Researcher: A phenylalanine on a strand marks this site on a DUF4176 domain-containing protein from Streptococcus, with acidic loops nearby. The binder is a 64-residue minibinder.

Target sequence: MNEISDLYQNSLLQLGVDEGERAILEQVGQSLISQGDAFRRLQLAIVKKESFYSYNSLLGTSVTMKFDWEQERVTLAYLGSELVLSMKDFRIWLSCTDLLLAPILPLGSLVELDRELLPEGLVSEMEKAKVPFMAMIMGRRLLSEPDDREYIDYLVSIYPYGMRLDVEPLFIPSYLISHVIQEGYSDTLDQSYVDQQYRKDYFRHRVFSVTHSIEGEDR

Starting binder: MKIPKEEVERLVAEAMRRFNSGEATADEALATLKFLKNQAEDHELRPFIKAHMHYVRYKDAMRQ

A model of the two together, with the target as the first chain:
């Protein structure tokens, strides 16, 4: 229902923007996670330190972002409006968007990994063994210690090896997943668990993705 | 106080080498990795470092 949506709206109150600008960010956040791989492409643009990113919203209008990495700000343009965010506020917005809105794959999902983002050593080993760049989701939104405030998106096992003791699993951010080949089993139990544990509980305890870390100590 | 990308990568590799060889305990490796994650000038290294922290935890559990 709309409890998650209410939390998302409330999360935007922490940003140094006015009510109209918050409404824009809410719309763009919802649009990013609903439009194909727009959110993943944004994450990659940030990782690659690109200066420009754009996508078309459901309404057919362009959303653009200009990144000034030296001045640490982002200019977002949507529906004839332009707003400027500090990089800190931008990352907070992305943190909340990712946590509360981004899809979380079911356990057992089979995915393709982006070989260009994998370490060269791993790619070489997989090519030598003639193993495809495919993995199965074995864990989700993992913390490395009890008071950790930053999760890594997935624990995956390499297909077809699985969780063999002699084959090490990978801990990956979601943007390493280039394609979902087959979603795992999911029912209302899984959906409720995701909403309660990985969205609401994490939000309440200020646990966010390491992907969107802000400078300094944990948030 | 920020540490450049190349230096972070080198220090992460050294921390992992020491952990894998047994020269450093899991707790020592995790403390070093956490420090490097928080001090990395390039914020986009943080998921990479976090993955190493999870690996250290995983390997430590397997040694038990």
């Amino acid at each position: 229902m709309n409890e998650i949506s209410d939390l998302y709206q409330n999360s935007l109150l922490q940003l140094g923007v006015d009510e109209g600008e918050r409404a824009i960010l809410e719309q763009v956040g919802q649009s990013l996670i609903s439009q194909g791989d727009a959110f993943r492409r944004l994450q990659l643009a940030i990782v690659k330190k690109e200066s420009f990113y754009s996508y078309n919203s459901l309404l057919g209008t362009s959303v653009t972002m200009k990144f000034d990495w030296e001045q640490e700000r982002v200019t977002l343009a949507y529906l004839g409006s332009e707003l400027v965010l500090s990089m800190k506020d931008f990352r907070i917005w992305l943190s909340c968007t990712d946590l509360l809105l981004a899809p979380i794959l079911p356990l057992g999902s089979l995915v393709e990994l982006d070989r260009e983002l994998l370490p060269e050593g791993l790619v070489s080993e997989m090519e030598k063994a003639k193993v495809p760049f495919m993995a199965m989701i074995m864990g989700r939104r993992l913390l490395s210690e009890p008071d950790d405030r930053e999760y890594i998106d997935y624990l995956v096992s390499i297909y077809p090896y699985g969780m063999r003791l002699d084959v090490e699993p990978l801990f990956i951010p979601s943007y390493l997943i280039s394609h979902v080949i087959q979603e795992g089993y999911s029912d209302t139990l899984d959906q409720s668990y995701v909403d309660q544990q990985y969205r609401k509980d994490y939000f309440r305890h200020r646990v966010f993705s390491v992907t969107h870390s802000i400078e300094g100590e944990d948030r | 106080m920020k540490i450049p990308k190349e230096e972070v990568e080198r220090l992460v590799a050294e921390a992992m080498r020491r952990f894998n060889s047994g020269e450093a305990t899991a707790d020592e490796a995790l403390a070093t990795l956490k420090f490097l994650k928080n001090q990395a000038e390039d914020h986009e290294l943080r998921p990479f470092i976090k993955a190493h922290m999870h690996y250290v935890r995983y390997k430590d559990a397997m040694r038990q």

What does E44Q do in the binder's third helix?

Modeller: Every structure and binding outcome here comes from computational prediction rather than measurement. E44Q is predicted to destabilize the complex. Binder E44 lies against target I46 and V47 and forms salt bridges with target K49 and R91. Glutamine still touches V47 and hydrogen-bonds to the I46 backbone, but this apparently does not make up for the lost charge pairing.

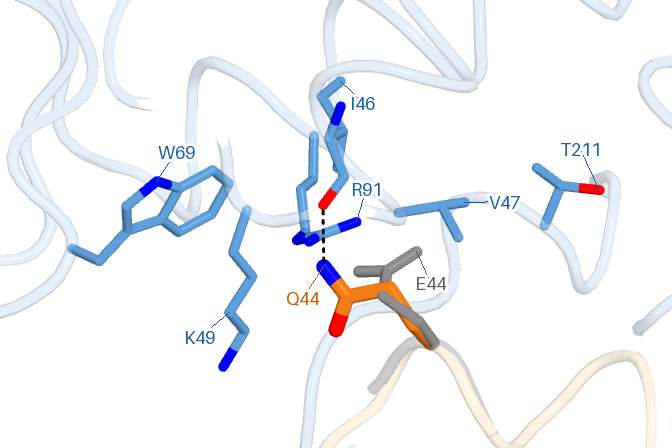
E44Q, with the old side chain gray, the new one orange and target residues, including V47, K49 and R91, blue. The close-ups each come from a single predicted structure, whose polar contacts are dashed; only those that persist from model to model count as bonds in the text.

Researcher: What about K37V, in the second helix?

Modeller: It is predicted to destabilize the complex. Binder K37 pairs with target E150 and D218, which a short, uncharged valine cannot do. The valine cannot be placed reliably, so that explanation is tentative.

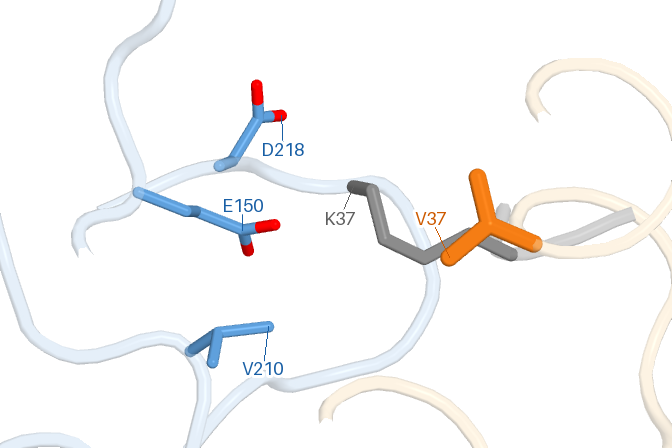
K37V with target E150, V210 and D218.

Researcher: And E44W?

Modeller: The prediction is again a destabilized complex. Tryptophan rests against target I46, V47, R91 and T211, but gives up the salt bridges to K49 and R91. Bulk seems a poor exchange for them, and the starting design remains the current lead.

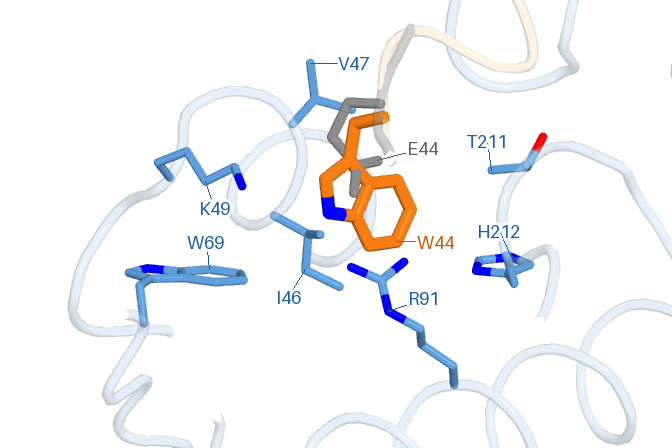
E44W among target I46, V47, K49, R91 and T211.

Researcher: How does Y55Q fare, farther along the third helix?

Modeller: Y55Q is predicted to stabilize the complex greatly. The tyrosine leans on target E168 and hydrogen-bonds to it. Glutamine instead bonds to the backbone of target P169 and lies against F171, the strand phenylalanine, while binder K59 settles against E168. The slimmer, flexible amide probably fits closer to the strand than the ring can. This variant becomes the current lead.

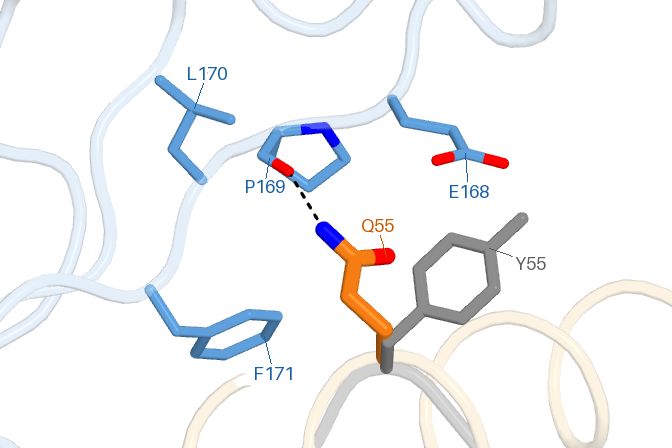
Y55Q beside target E168, P169, L170 and F171.

Researcher: With Q55 in place, what does K59L do?

Modeller: Predicted stability is essentially unchanged. Leucine loses the salt bridge to target E168 but still touches that residue, and binder Q55 gains a hydrogen bond to it. Either the bridge contributes little or the new bond compensates. The current lead keeps K59.

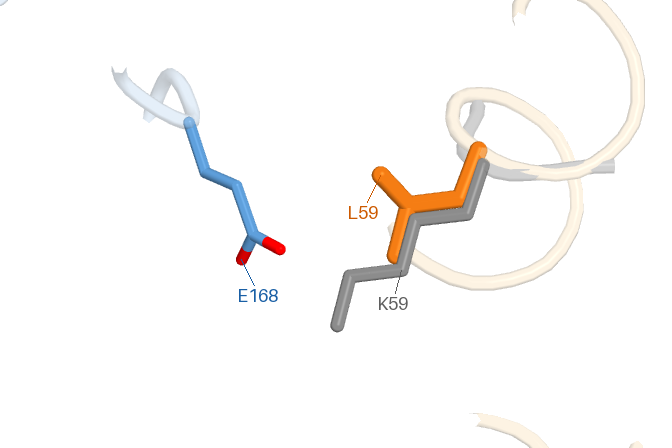
K59L next to target E168.

Researcher: What about H54L?

Modeller: The complex is predicted to be about as stable as before. Binder H54 nestles among target L142, L143, S144, I152 and F171, hydrogen-bonding to the L142 backbone. Leucine retains only S144, I152 and F171, and binder R46 no longer rests on target S213. Filling this largely hydrophobic patch may matter more than the hydrogen bond. H54 stays.

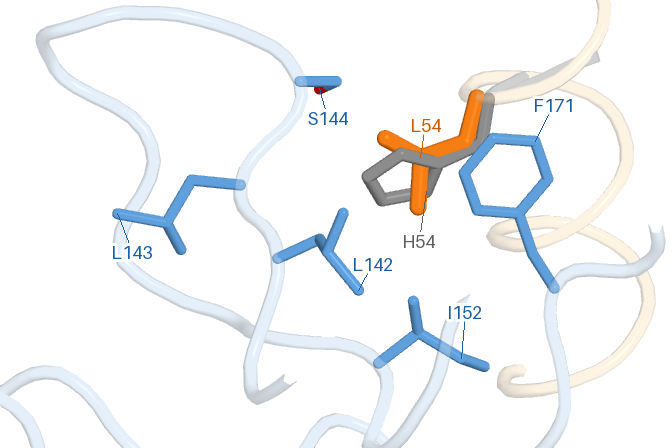
H54L among target L142, L143, S144, I152 and F171.

Researcher: And P47S, early in the third helix?

Modeller: That mutation is predicted to destabilize the complex severely. The proline ring sits against target P173 and V210, whereas serine has no dependable modelled position. A small polar residue plausibly suits that nonpolar surface badly, and proline's rigidity may also help shape the helix. P47 is kept.

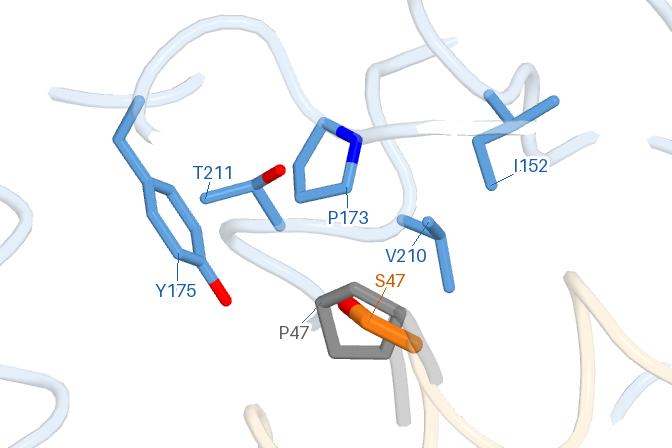
P47S with target I152, P173, Y175, V210 and T211.

Researcher: What happens with L30V, in the second helix?

Modeller: L30V is predicted to stabilize the complex. Leucine makes no consistent target contact, and valine only grazes target E145. Elsewhere, binder H43 gains a hydrogen bond to target R91, and binder P47 reaches target T211. Binder R46 trades its contacts with target S213 for a salt bridge to E150, while binder R57 loses its bond to the target S144 backbone. Valine's own contact explains little, so the benefit may lie in how the binder seats. V30 joins Q55 in the current lead.

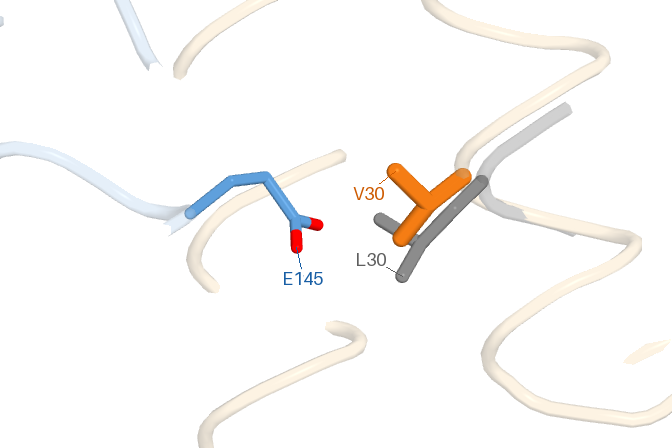
L30V near target E145.

Researcher: How does H43D compare with that?

Modeller: It is predicted to destabilize the complex. Near the start of the third helix, H43 touches target R91 and H212 and hydrogen-bonds to R91 and the S213 backbone. Aspartate does not pair with R91, contacting target I214 and the E215 backbone instead. Binder R46 regains S213 but loses the E215 backbone, binder P47 leaves T211, and binder Q55 loses its bond to P169. The histidine ring seems to help align the wider interface, and it stays.

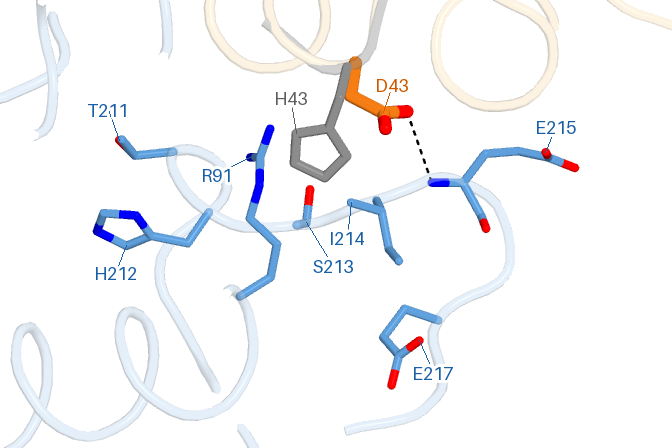
H43D with target R91, H212, S213, I214 and E215.

Researcher: What about the double mutation V30E/E44A?

Modeller: Together they are predicted to stabilize the complex. Binder E30 hydrogen-bonds to target S144 and lies against E145, despite their like charges. Binder A44 keeps contact with target V47 but gives up I46 and the salt bridges. Binder H43 and R46 both settle against target S213, with R46 bonding to it and leaving E150, and binder P47 loses T211.

Neither mutation can take the credit alone. The salt bridges at position 44 are evidently dispensable in this combination: alanine may fit better than glutamine or tryptophan, or E30 may outweigh a cost. Both mutations enter the current lead.

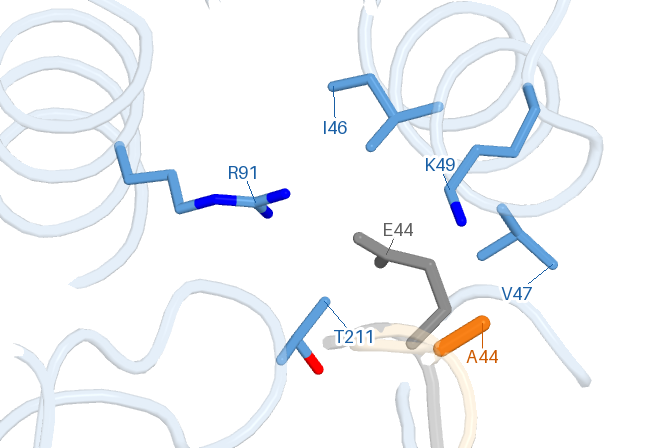
E44A with target I46, V47, K49, R91 and T211.

Researcher: What does R46H do in the third helix?

Modeller: A large destabilization is predicted. Binder R46 lies along target S213, hydrogen-bonds to it and also reaches the E215 backbone. Histidine keeps only the S213 bond, and binder H43 slides from target R91, H212 and S213 toward I214 and E215. Histidine is probably too short to span this loop, and a new salt bridge from binder K34 to target E145 does not rescue the variant.

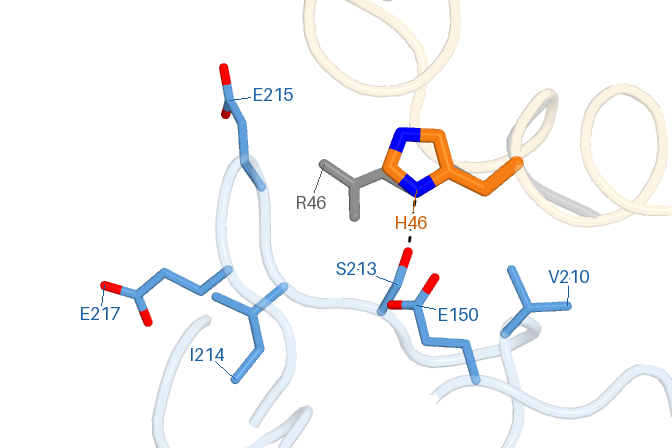
R46H beside target E150, S213, I214 and E215.

Researcher: And E30L, restoring the starting residue there?

Modeller: Restoring leucine is predicted to destabilize the complex. The contacts with target S144 and E145 vanish from position 30. Binder R57 regains its bond to the S144 backbone, but binder H43 loses its bond to target R91 and its packing against H212 and S213. This isolates a benefit of glutamate over leucine, plausibly through the S144 hydrogen bond, so E30 stays.

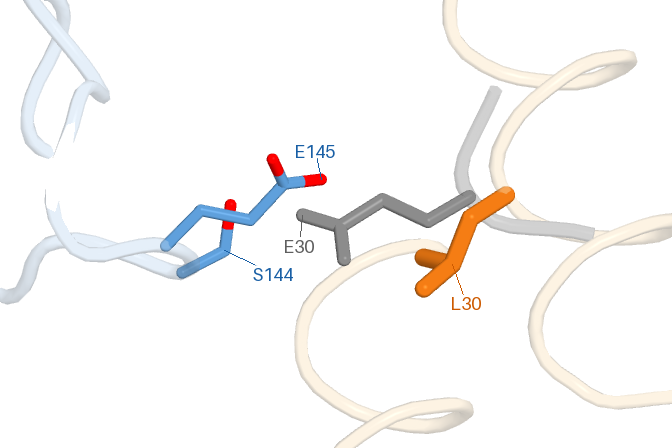
E30L near target S144 and E145.

Researcher: How about R46M?

Modeller: Methionine is predicted to destabilize the complex sharply. It rests on target S213 but makes none of arginine's hydrogen bonds. Binder E30 loses its bond to target S144, binder R57 comes off that serine, and binder F48 leaves target L176. Taken with R46H, this suggests the position needs both reach and hydrogen-bond donors. R46 is retained.

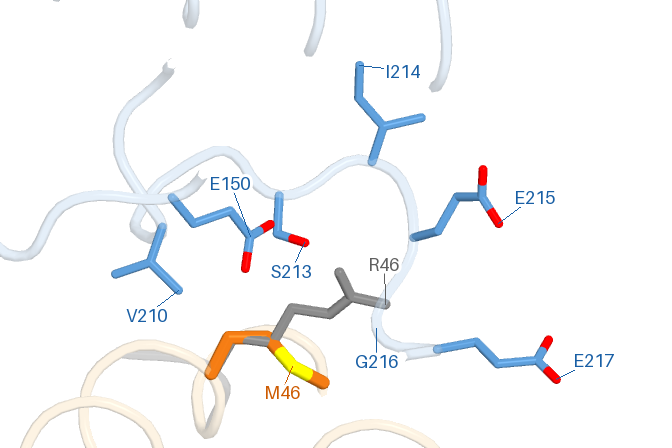
R46M with target E150, V210, S213 and E215.

Researcher: What does H54L do now that E30 and A44 are present?

Modeller: It leaves predicted stability about the same. Leucine here touches all the target residues that histidine does, lacking only the L142 backbone bond, while binder K50 no longer packs against target E150. Shape again appears more important than polarity. The current lead keeps H54.

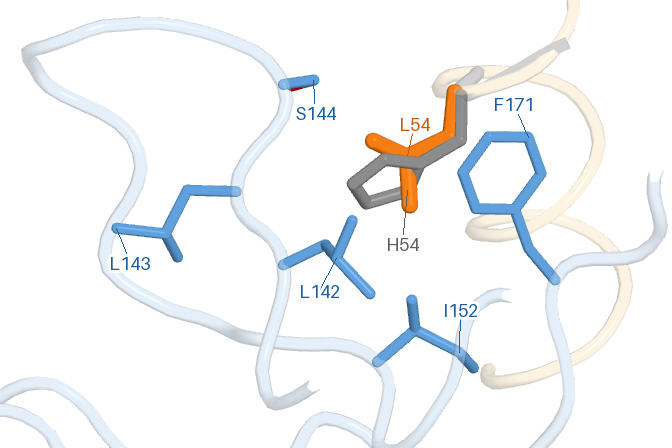
H54L surrounded by target L142, L143, S144, I152 and F171.

Researcher: And its neighbour, M53L?

Modeller: M53L is predicted to destabilize the complex strongly. Methionine only brushes target S144, and leucine has no persistent target contact, so direct contacts do not explain the size of the effect. Binder E30 loses its S144 bond, binder H43 shifts from target R91 and H212 toward I214, and binder K34 pairs with target E145. The branched side chain might alter how the binder's helices sit. M53 stays.

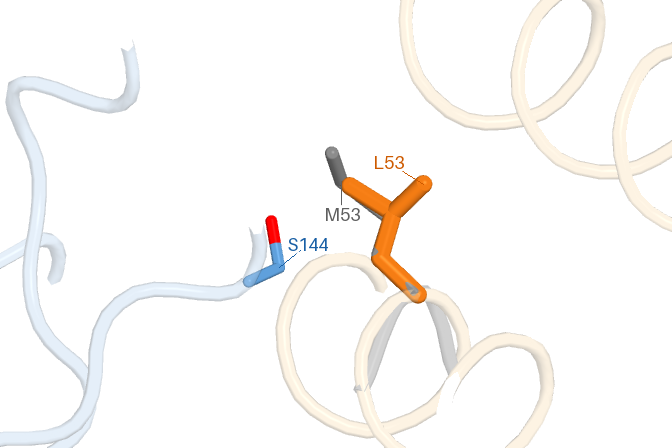
M53L near target S144.

Researcher: Which design comes out best overall?

Modeller: The variant carrying L30E/E44A/Y55Q. It is predicted to form a far more stable complex than the starting design, with a confidently modelled interface.

Its sequence: MKIPKEEVERLVAEAMRRFNSGEATADEAEATLKFLKNQAEDHALRPFIKAHMHQVRYKDAMRQ

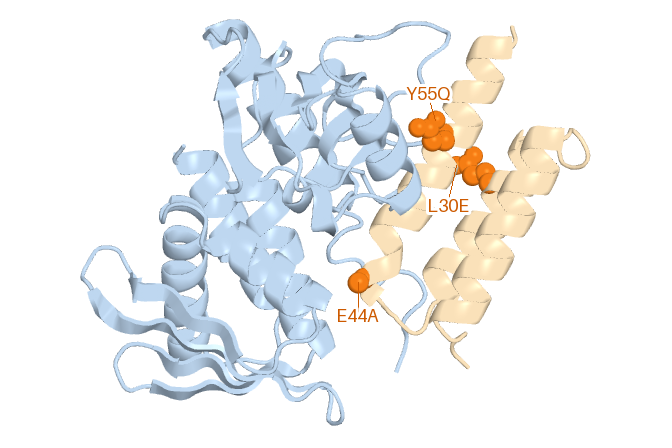
The whole final complex, with the target pale blue, the binder pale orange and the side chains changed by L30E/E44A/Y55Q as orange spheres.

Researcher: So what does this target want from a binder?

Modeller: The predictions favor a helix that covers the nonpolar surface around target F171 and hydrogen-bonds to the surrounding loops. Binder A51, H54, Q55 and Y58 meet F171, with glutamine at 55 giving the clearest gain and either histidine or leucine serving at 54. Proline at 47 covers target P173 and V210, while histidine at 43 and arginine at 46 hold the target loop around S213. In the second helix, the predictions favor lysine at 37 facing target acids and glutamate at 30 reaching target S144.

Binder position 59 tolerates leucine, and 44 accepts alanine, at least alongside E30. The predictions argue against glutamine or tryptophan at 44, aspartate at 43, valine at 37, serine at 47, and a shorter or nonpolar residue at 46. They also favor keeping methionine at 53, however little of the target it touches.